Substitutions in a minibinder designed against a bacterial cupin

Target, a bacterial cupin: MDRIEKTAAGYQYWFVDKMLADGKTLKLSVVKPHAATHAPHAHPEDEFFFVLEGRIEFYLNGERKVVGPNASLYCPPNIEHGLRNVGETEAKYLVVKKYEKK

Starting design, a 91-residue minibinder: MIKELIKYLPLFVKRIVNGGKNDFIFKSREQLVRFLDILKDILLEVAKKDPEFAKELKKLLKYLEKNKNKNPDAEILYEFLVEVYKELKKR

The site is mostly β-strand. Target residues Leu26, Phe48, Phe50, Leu52, Tyr74, Leu94 and Val96 form a hydrophobic surface, bordered by the charges of Lys24, Asp46, Glu53 and Lys92. The binder covers it with helix 1, helix 2 and the loop between them. All structures and changes in binding described here come from computation, not experiment. Each design is built on the best so far, called the working design, and compared with it.

1. Design p.Tyr8Asp underperforms the starting design by a wide margin in silico. Binder Tyr8, in helix 1, rests against target Leu52 and Glu53 and hydrogen-bonds to Glu53 and Lys92. With aspartate, the binder cannot be placed reliably. Removing a large ring and putting a negative charge near target Glu53 are both plausible causes. The starting design is kept.

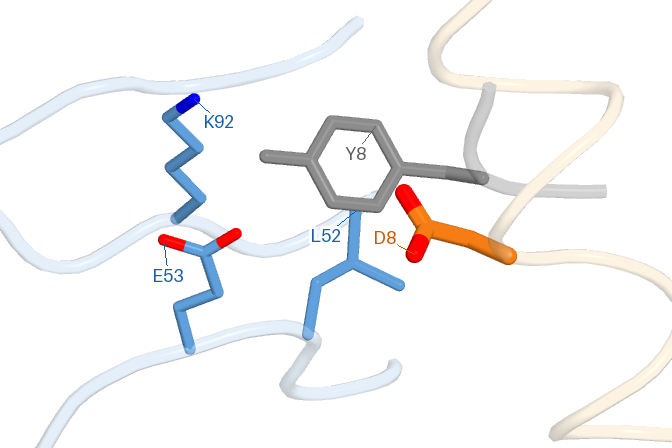
Position 8 in p.Tyr8Asp beside target Leu52, Glu53 and Lys92, with the old side chain gray, the new one orange and target residues blue. In every panel, a dashed line is a polar contact in that particular model; the text goes by what most predictions agree on, which may be fewer bonds.

2. The combination p.Asp23His + p.Ile38Gln + p.Glu45Phe underperforms in silico and is discarded. Binder Ile38, in helix 2, lies against target Lys24, Phe48, Val96, Lys97 and Lys98, whereas the polar glutamine retains only Val96. Loop position 23 exchanges target Asn70 for a marginal contact with Ala71, and position 45 shifts from target Val16 to Leu20. The loss at position 38 is the likeliest cause, although it is not isolated.

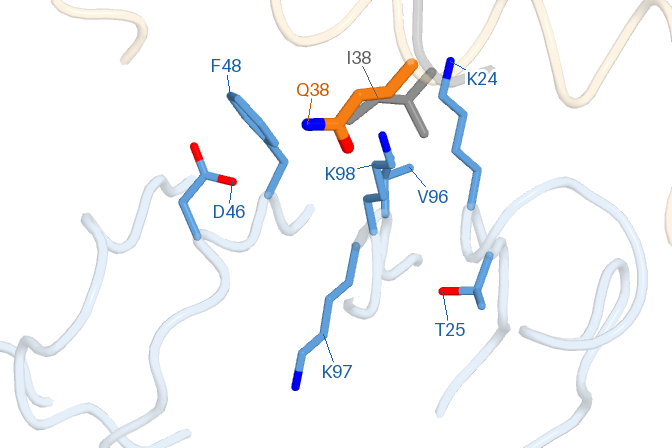
Substitution p.Ile38Gln among target Lys24, Phe48, Val96, Lys97 and Lys98.

3. With p.Gln31Arg, the binder outperforms the starting design in silico, and this becomes the working design. Both side chains at this helix 2 position lie against target Tyr74. Elsewhere, binder Arg15 gains a hydrogen bond to the backbone of target Asn70. Arginine's flat, charged tip often sits well on aromatic rings, which may contribute, but the contacts at position 31 do not themselves explain the gain.

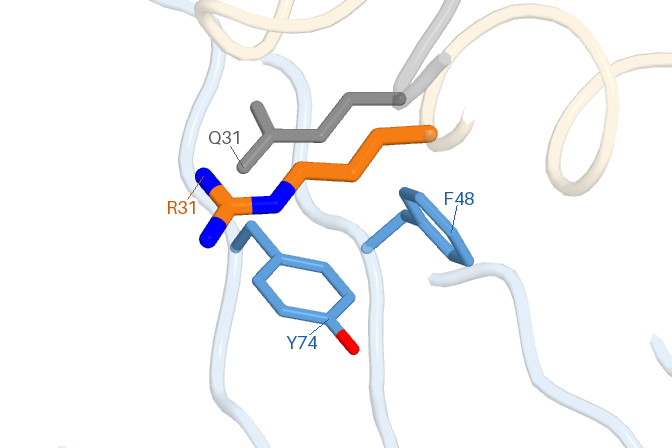
Substitution p.Gln31Arg next to target Phe48 and Tyr74.

4. Design p.Val46Ile outperforms the working design in silico and replaces it. Binder Val46, in helix 2, only grazes target Phe15, while isoleucine, one carbon larger, makes firm contact with target Val16. Binder Leu39 also gains target Val96, and binder Ile42 loses target Leu20. The larger side chain probably fills this hydrophobic edge more completely.

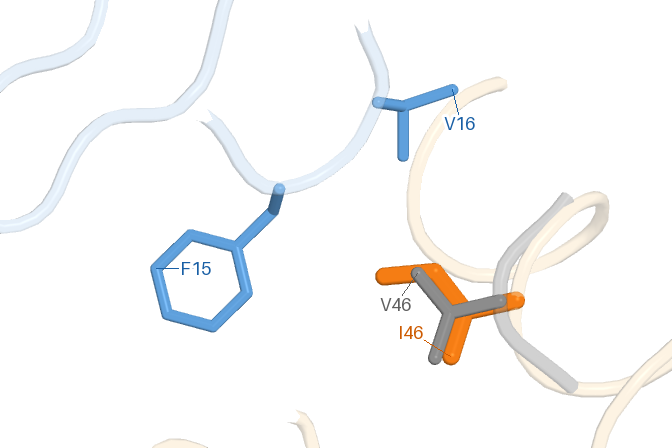
Substitution p.Val46Ile beside target Phe15 and Val16.

5. In silico, p.Phe26Ala + p.Asp41Leu + p.Lys49Arg underperforms, and it is set aside. Binder Phe26, in the loop, contacts target Phe48, Ser72 and Leu73 and forms a backbone hydrogen bond with Ser72; alanine keeps no stable contact. In helix 2, Leu41 gives up the salt bridge to target Lys24 and touches Ala21, while Arg49 gains a hydrogen bond to the backbone of target Phe15. The missing ring, the missing salt bridge or both may outweigh these gains.

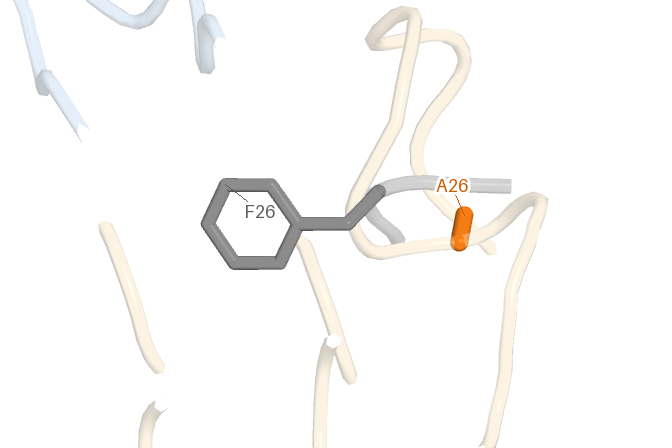
Substitution p.Phe26Ala, with the previous binder superimposed on the new pose and no target residue near enough to appear.

6. The single substitution p.Asp23Glu underperforms in silico and is not retained. Binder Asp23 has no persistent target contact at this stage, and the longer glutamate reaches a salt bridge with target Lys65. However, binder Tyr8 loses its contact and hydrogen bond with target Lys92. The new ion pair may be too peripheral to pay for the rearrangement, though the contacts leave the cause uncertain.

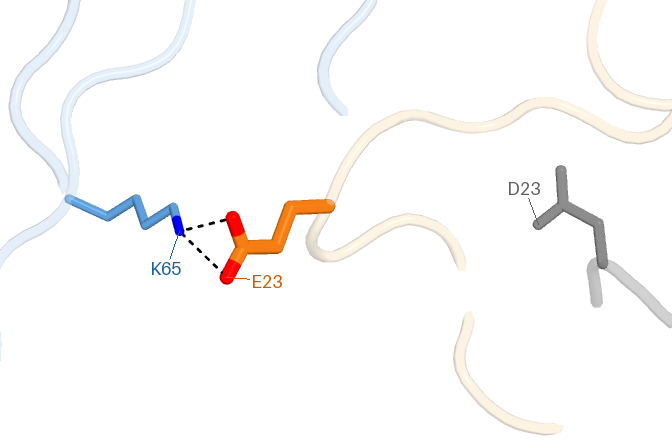
Substitution p.Asp23Glu and target Lys65, with the previous binder superimposed on the new pose.

7. Design p.Arg15Leu + p.Arg34Lys + p.Lys49Glu underperforms in silico, leaving the working design unchanged. In helix 1, Leu15 still touches target Asn70 but lacks the arginine's hydrogen bond to that backbone and its contact with target Phe50. In helix 2, Lys34 preserves the salt bridge to target Asp46 and the contact with Phe48, and Glu49 gains a salt bridge to target Arg3. Losing the donor at position 15 may matter most, but the three effects cannot be separated.

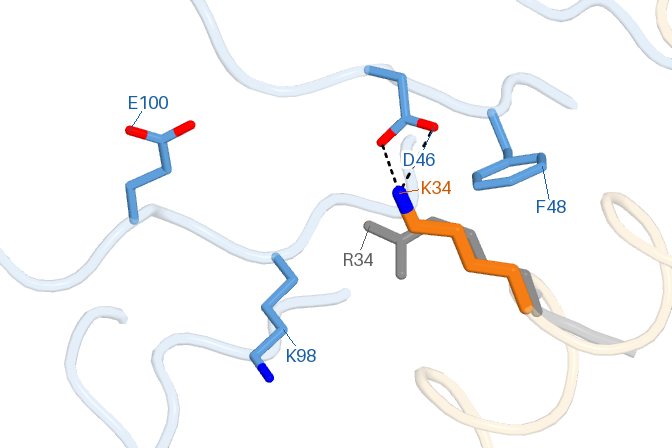
Substitution p.Arg34Lys with target Asp46, Phe48, Lys98 and Glu100.

8. The set p.Val13Ala + p.Arg15Lys + p.Phe24Arg outperforms in silico and becomes the working design. Binder Lys15 loses target Phe50 but, unlike leucine, maintains the hydrogen bond to the Asn70 backbone. Position 13 makes no lasting target contact in either form, and Arg24, in the loop, merely brushes target Ser72. Elsewhere, binder Arg31 gains target Phe48 and binder Ile46 gains target Phe15. Tighter seating of helix 2 could account for the result, but no single substitution can be credited.

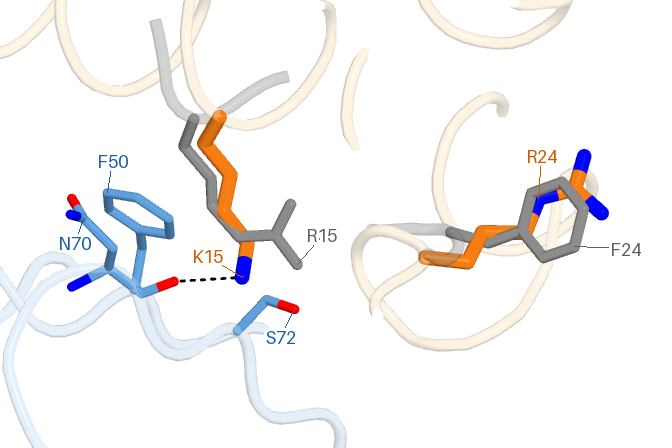
Substitutions p.Arg15Lys and p.Phe24Arg near target Phe50, Asn70 and Ser72.

9. Design p.Glu4Tyr + p.Lys7Arg + p.Arg31Gln underperforms in silico and is dropped. In helix 1, Tyr4 replaces a salt bridge to target Lys92 with a hydrogen bond and contacts both Lys92 and Leu28. Binder Arg7 keeps the lysine's salt bridge to target Glu53. Binder Gln31 holds target Tyr74 but loses Phe48, and binder Phe26 loses its links to target Leu73 and, through the backbone, Ser72. Because glutamine at 31 undoes the gain of design 3, it is the leading suspect.

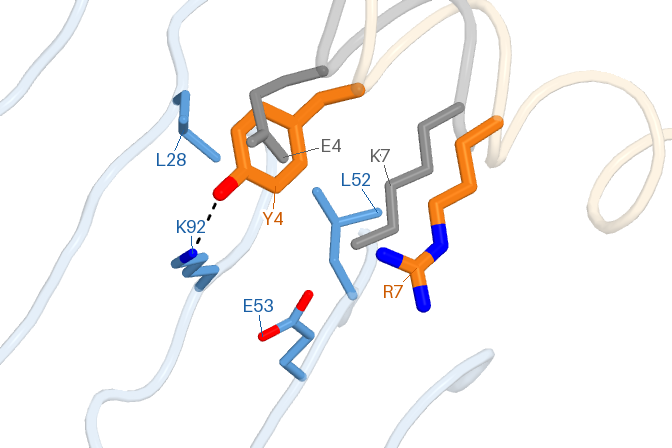
Substitutions p.Glu4Tyr and p.Lys7Arg facing target Leu28, Leu52, Glu53 and Lys92.

10. On its own, p.Arg34Phe underperforms severely in silico, so arginine stays. Binder Arg34 both lies against target Phe48 and forms a salt bridge with target Asp46; phenylalanine retains only the first interaction. Binder Phe26 again loses its backbone hydrogen bond and target Leu73. A new salt bridge from binder Asp37 to target Lys24 does not compensate, which suggests that target Asp46 needs a positive partner at this position.

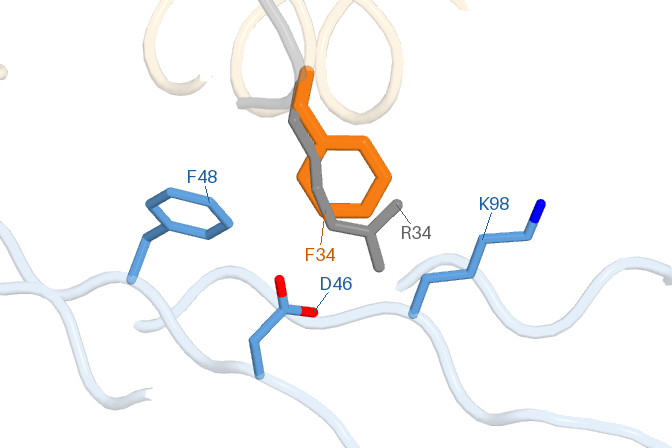
Substitution p.Arg34Phe beside target Asp46, Phe48 and Lys98.

11. Design p.Phe35Tyr underperforms by a large margin in silico and is discarded. Binder Phe35, in helix 2, sits on target Phe48 and Val96. Tyrosine keeps both, adds target Tyr74, and hydrogen-bonds to target Asp46 and the Glu47 backbone. Meanwhile, binder Phe26 loses its hold on target Ser72 and Leu73. The hydroxyl may crowd a closely fitted region and displace the loop, and burying it carries a desolvation cost that new hydrogen bonds need not repay.

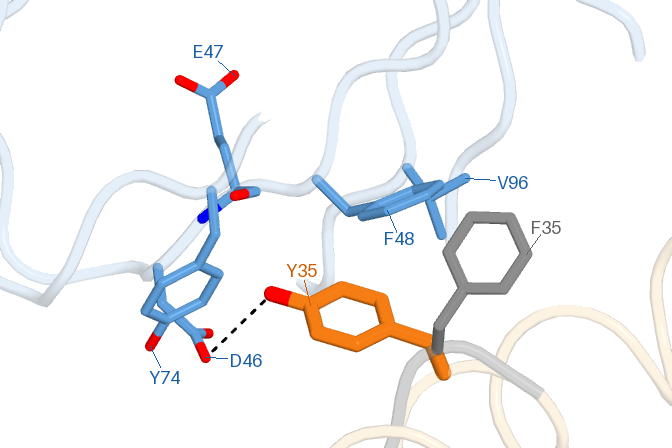
Substitution p.Phe35Tyr among target Asp46, Glu47, Phe48, Tyr74 and Val96.

12. The combination p.Tyr8Phe + p.Ile38Asn + p.Lys49Arg underperforms heavily in silico and is not adopted. Binder Phe8 gives up the tyrosine's hydrogen bond to target Glu53, moving from Leu52 and Glu53 to Phe50 and Leu94. Binder Asn38 only skims target Lys24, Phe48, Val96 and Lys98, where isoleucine fitted closely. Binder Arg49 again bonds to the backbone of target Phe15. As in design 2, a polar residue at 38 is the probable liability.

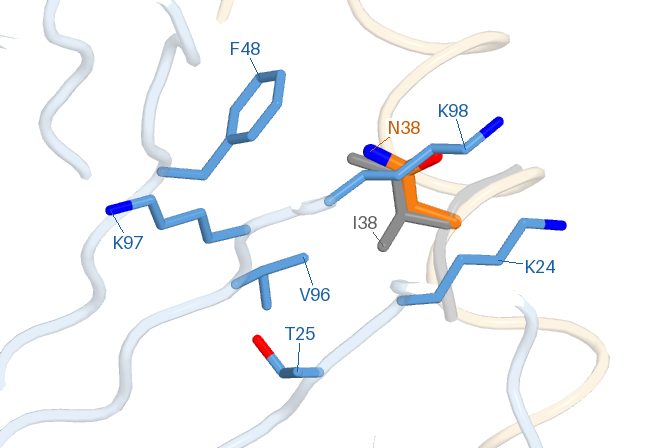
Substitution p.Ile38Asn with target Lys24, Phe48, Val96, Lys97 and Lys98.

13. In silico, p.Glu4Tyr + p.Tyr8Phe + p.Asn22Gly outperforms the working design and takes its place. Binder Tyr4 trades the glutamate's salt bridge for contact with target Leu28, Leu52 and Lys92. Binder Phe8 again leaves target Leu52 and Glu53 for Phe50 and Leu94. Loop position 22 has no consistent target contact before or after. The two rings may be complementary, with Tyr4 covering the target Leu52 that Phe8 vacates, although neither is tested alone. The tyrosine hydroxyl at position 8 appears dispensable here.

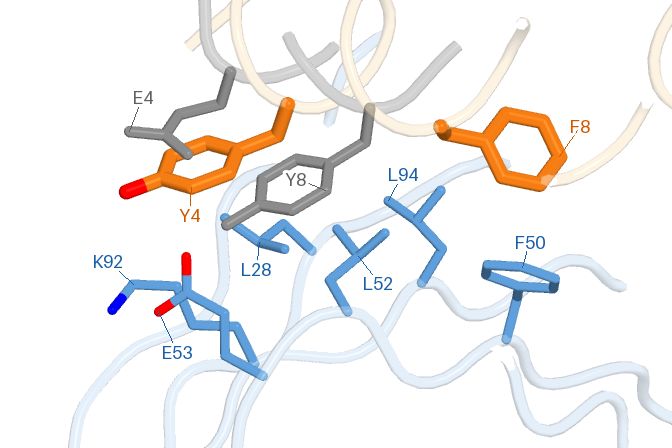
Substitutions p.Glu4Tyr and p.Tyr8Phe over target Leu28, Phe50, Leu52, Glu53, Lys92 and Leu94.

14. Design p.Lys7Arg + p.Asp23Glu + p.Ile38Asn underperforms sharply in silico and is set aside. Binder Arg7 keeps the salt bridge to target Glu53 and adds a hydrogen bond to the Leu52 backbone, while position 23 stays without a stable partner. Binder Asn38 retains target Lys98 but loses Lys24, Val96 and Lys97. Binder Phe12 and Phe26 also lose contacts. The recurring pattern suggests that position 38 needs a nonpolar side chain against target Val96 and the aliphatic stems of the lysines.

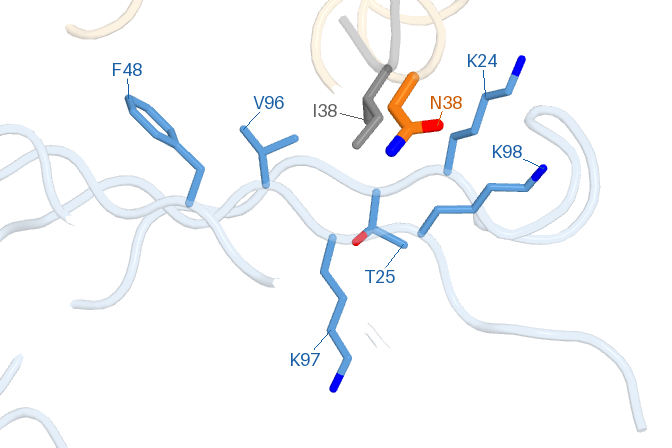
Substitution p.Ile38Asn near target Lys24, Val96, Lys97 and Lys98.

15. With p.Leu5Ala, the binder underperforms by a wide margin in silico, and leucine is kept. Binder Leu5, in helix 1, spans target Phe15, Leu26 and Leu94, but alanine reaches only Phe15. Binder Met1 also loses target Tyr11, and binder Lys7 its salt bridge to target Glu53. The truncation probably leaves a hydrophobic cavity and loosens the start of the helix.

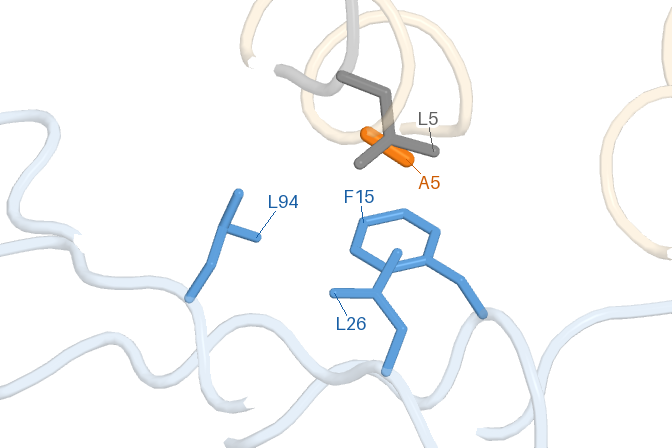
Substitution p.Leu5Ala against target Phe15, Leu26 and Leu94.

16. Design p.Leu5Met + p.Leu11His + p.Phe26Leu strongly underperforms in silico and is discarded. Binder Met5 keeps target Phe15 and Leu26 but misses Leu94. Binder His11, also in helix 1, keeps target Asn70 but loses Phe50. In the binder's loop, Leu26 holds none of the phenylalanine's contacts with target Phe48, Ser72 and Leu73. All three reduce hydrophobic coverage and may share responsibility.

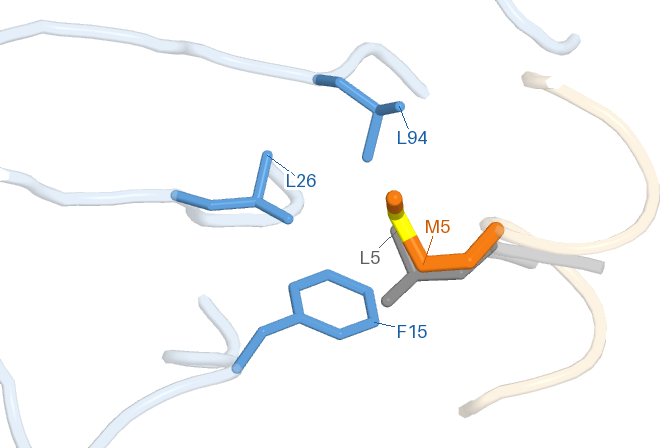
Substitution p.Leu5Met against target Phe15, Leu26 and Leu94.

The best design overall is design 13: MIKYLIKFLPLFAKKIVNGGKGDRIFKSRERLVRFLDILKDILLEIAKKDPEFAKELKKLLKYLEKNKNKNPDAEILYEFLVEVYKELKKR

It carries p.Glu4Tyr + p.Tyr8Phe + p.Val13Ala + p.Arg15Lys + p.Asn22Gly + p.Phe24Arg + p.Gln31Arg + p.Val46Ile. It far outperforms the starting design in silico, and its interface is predicted with confidence.

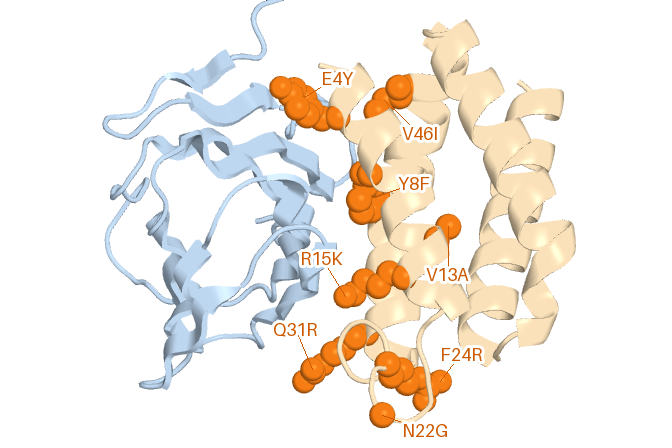
The complete final complex, with the target pale blue, the binder pale orange and side chains that differ from the start as orange spheres.

The predictions favor a closely fitted hydrophobic center. In binder helix 1, this means leucine at 5 against target Phe15, Leu26 and Leu94, and an aromatic ring at 8, with Tyr4 and Phe8 together covering target Leu28, Phe50, Leu52 and Leu94. Binder Leu11 and Phe12 also cover target Phe50. The loop is best served by phenylalanine at 26, beside target Phe48, Ser72 and Leu73. Helix 2 favors phenylalanine at 35 and isoleucine at 38 around target Val96, supported by binder Leu39 and Ile42, with isoleucine preferred to valine at 46.

At the rim, the predictions favor a positive residue at binder position 34 for target Asp46, arginine at 31 against target Tyr74 and Phe48, and a donor such as lysine at 15 for the target Asn70 backbone. The best design also pairs binder Lys7 with target Glu53, and binder Asp41 with target Lys24.

The predictions disfavor aspartate at binder position 8, alanine at 5, phenylalanine at 34, tyrosine at 35 and glutamate at 23. On evidence from combined substitutions, they also disfavor polar residues at 38 and smaller residues at 26. An added hydrogen bond or salt bridge is not by itself a sign of better predicted binding, especially when existing contacts are lost.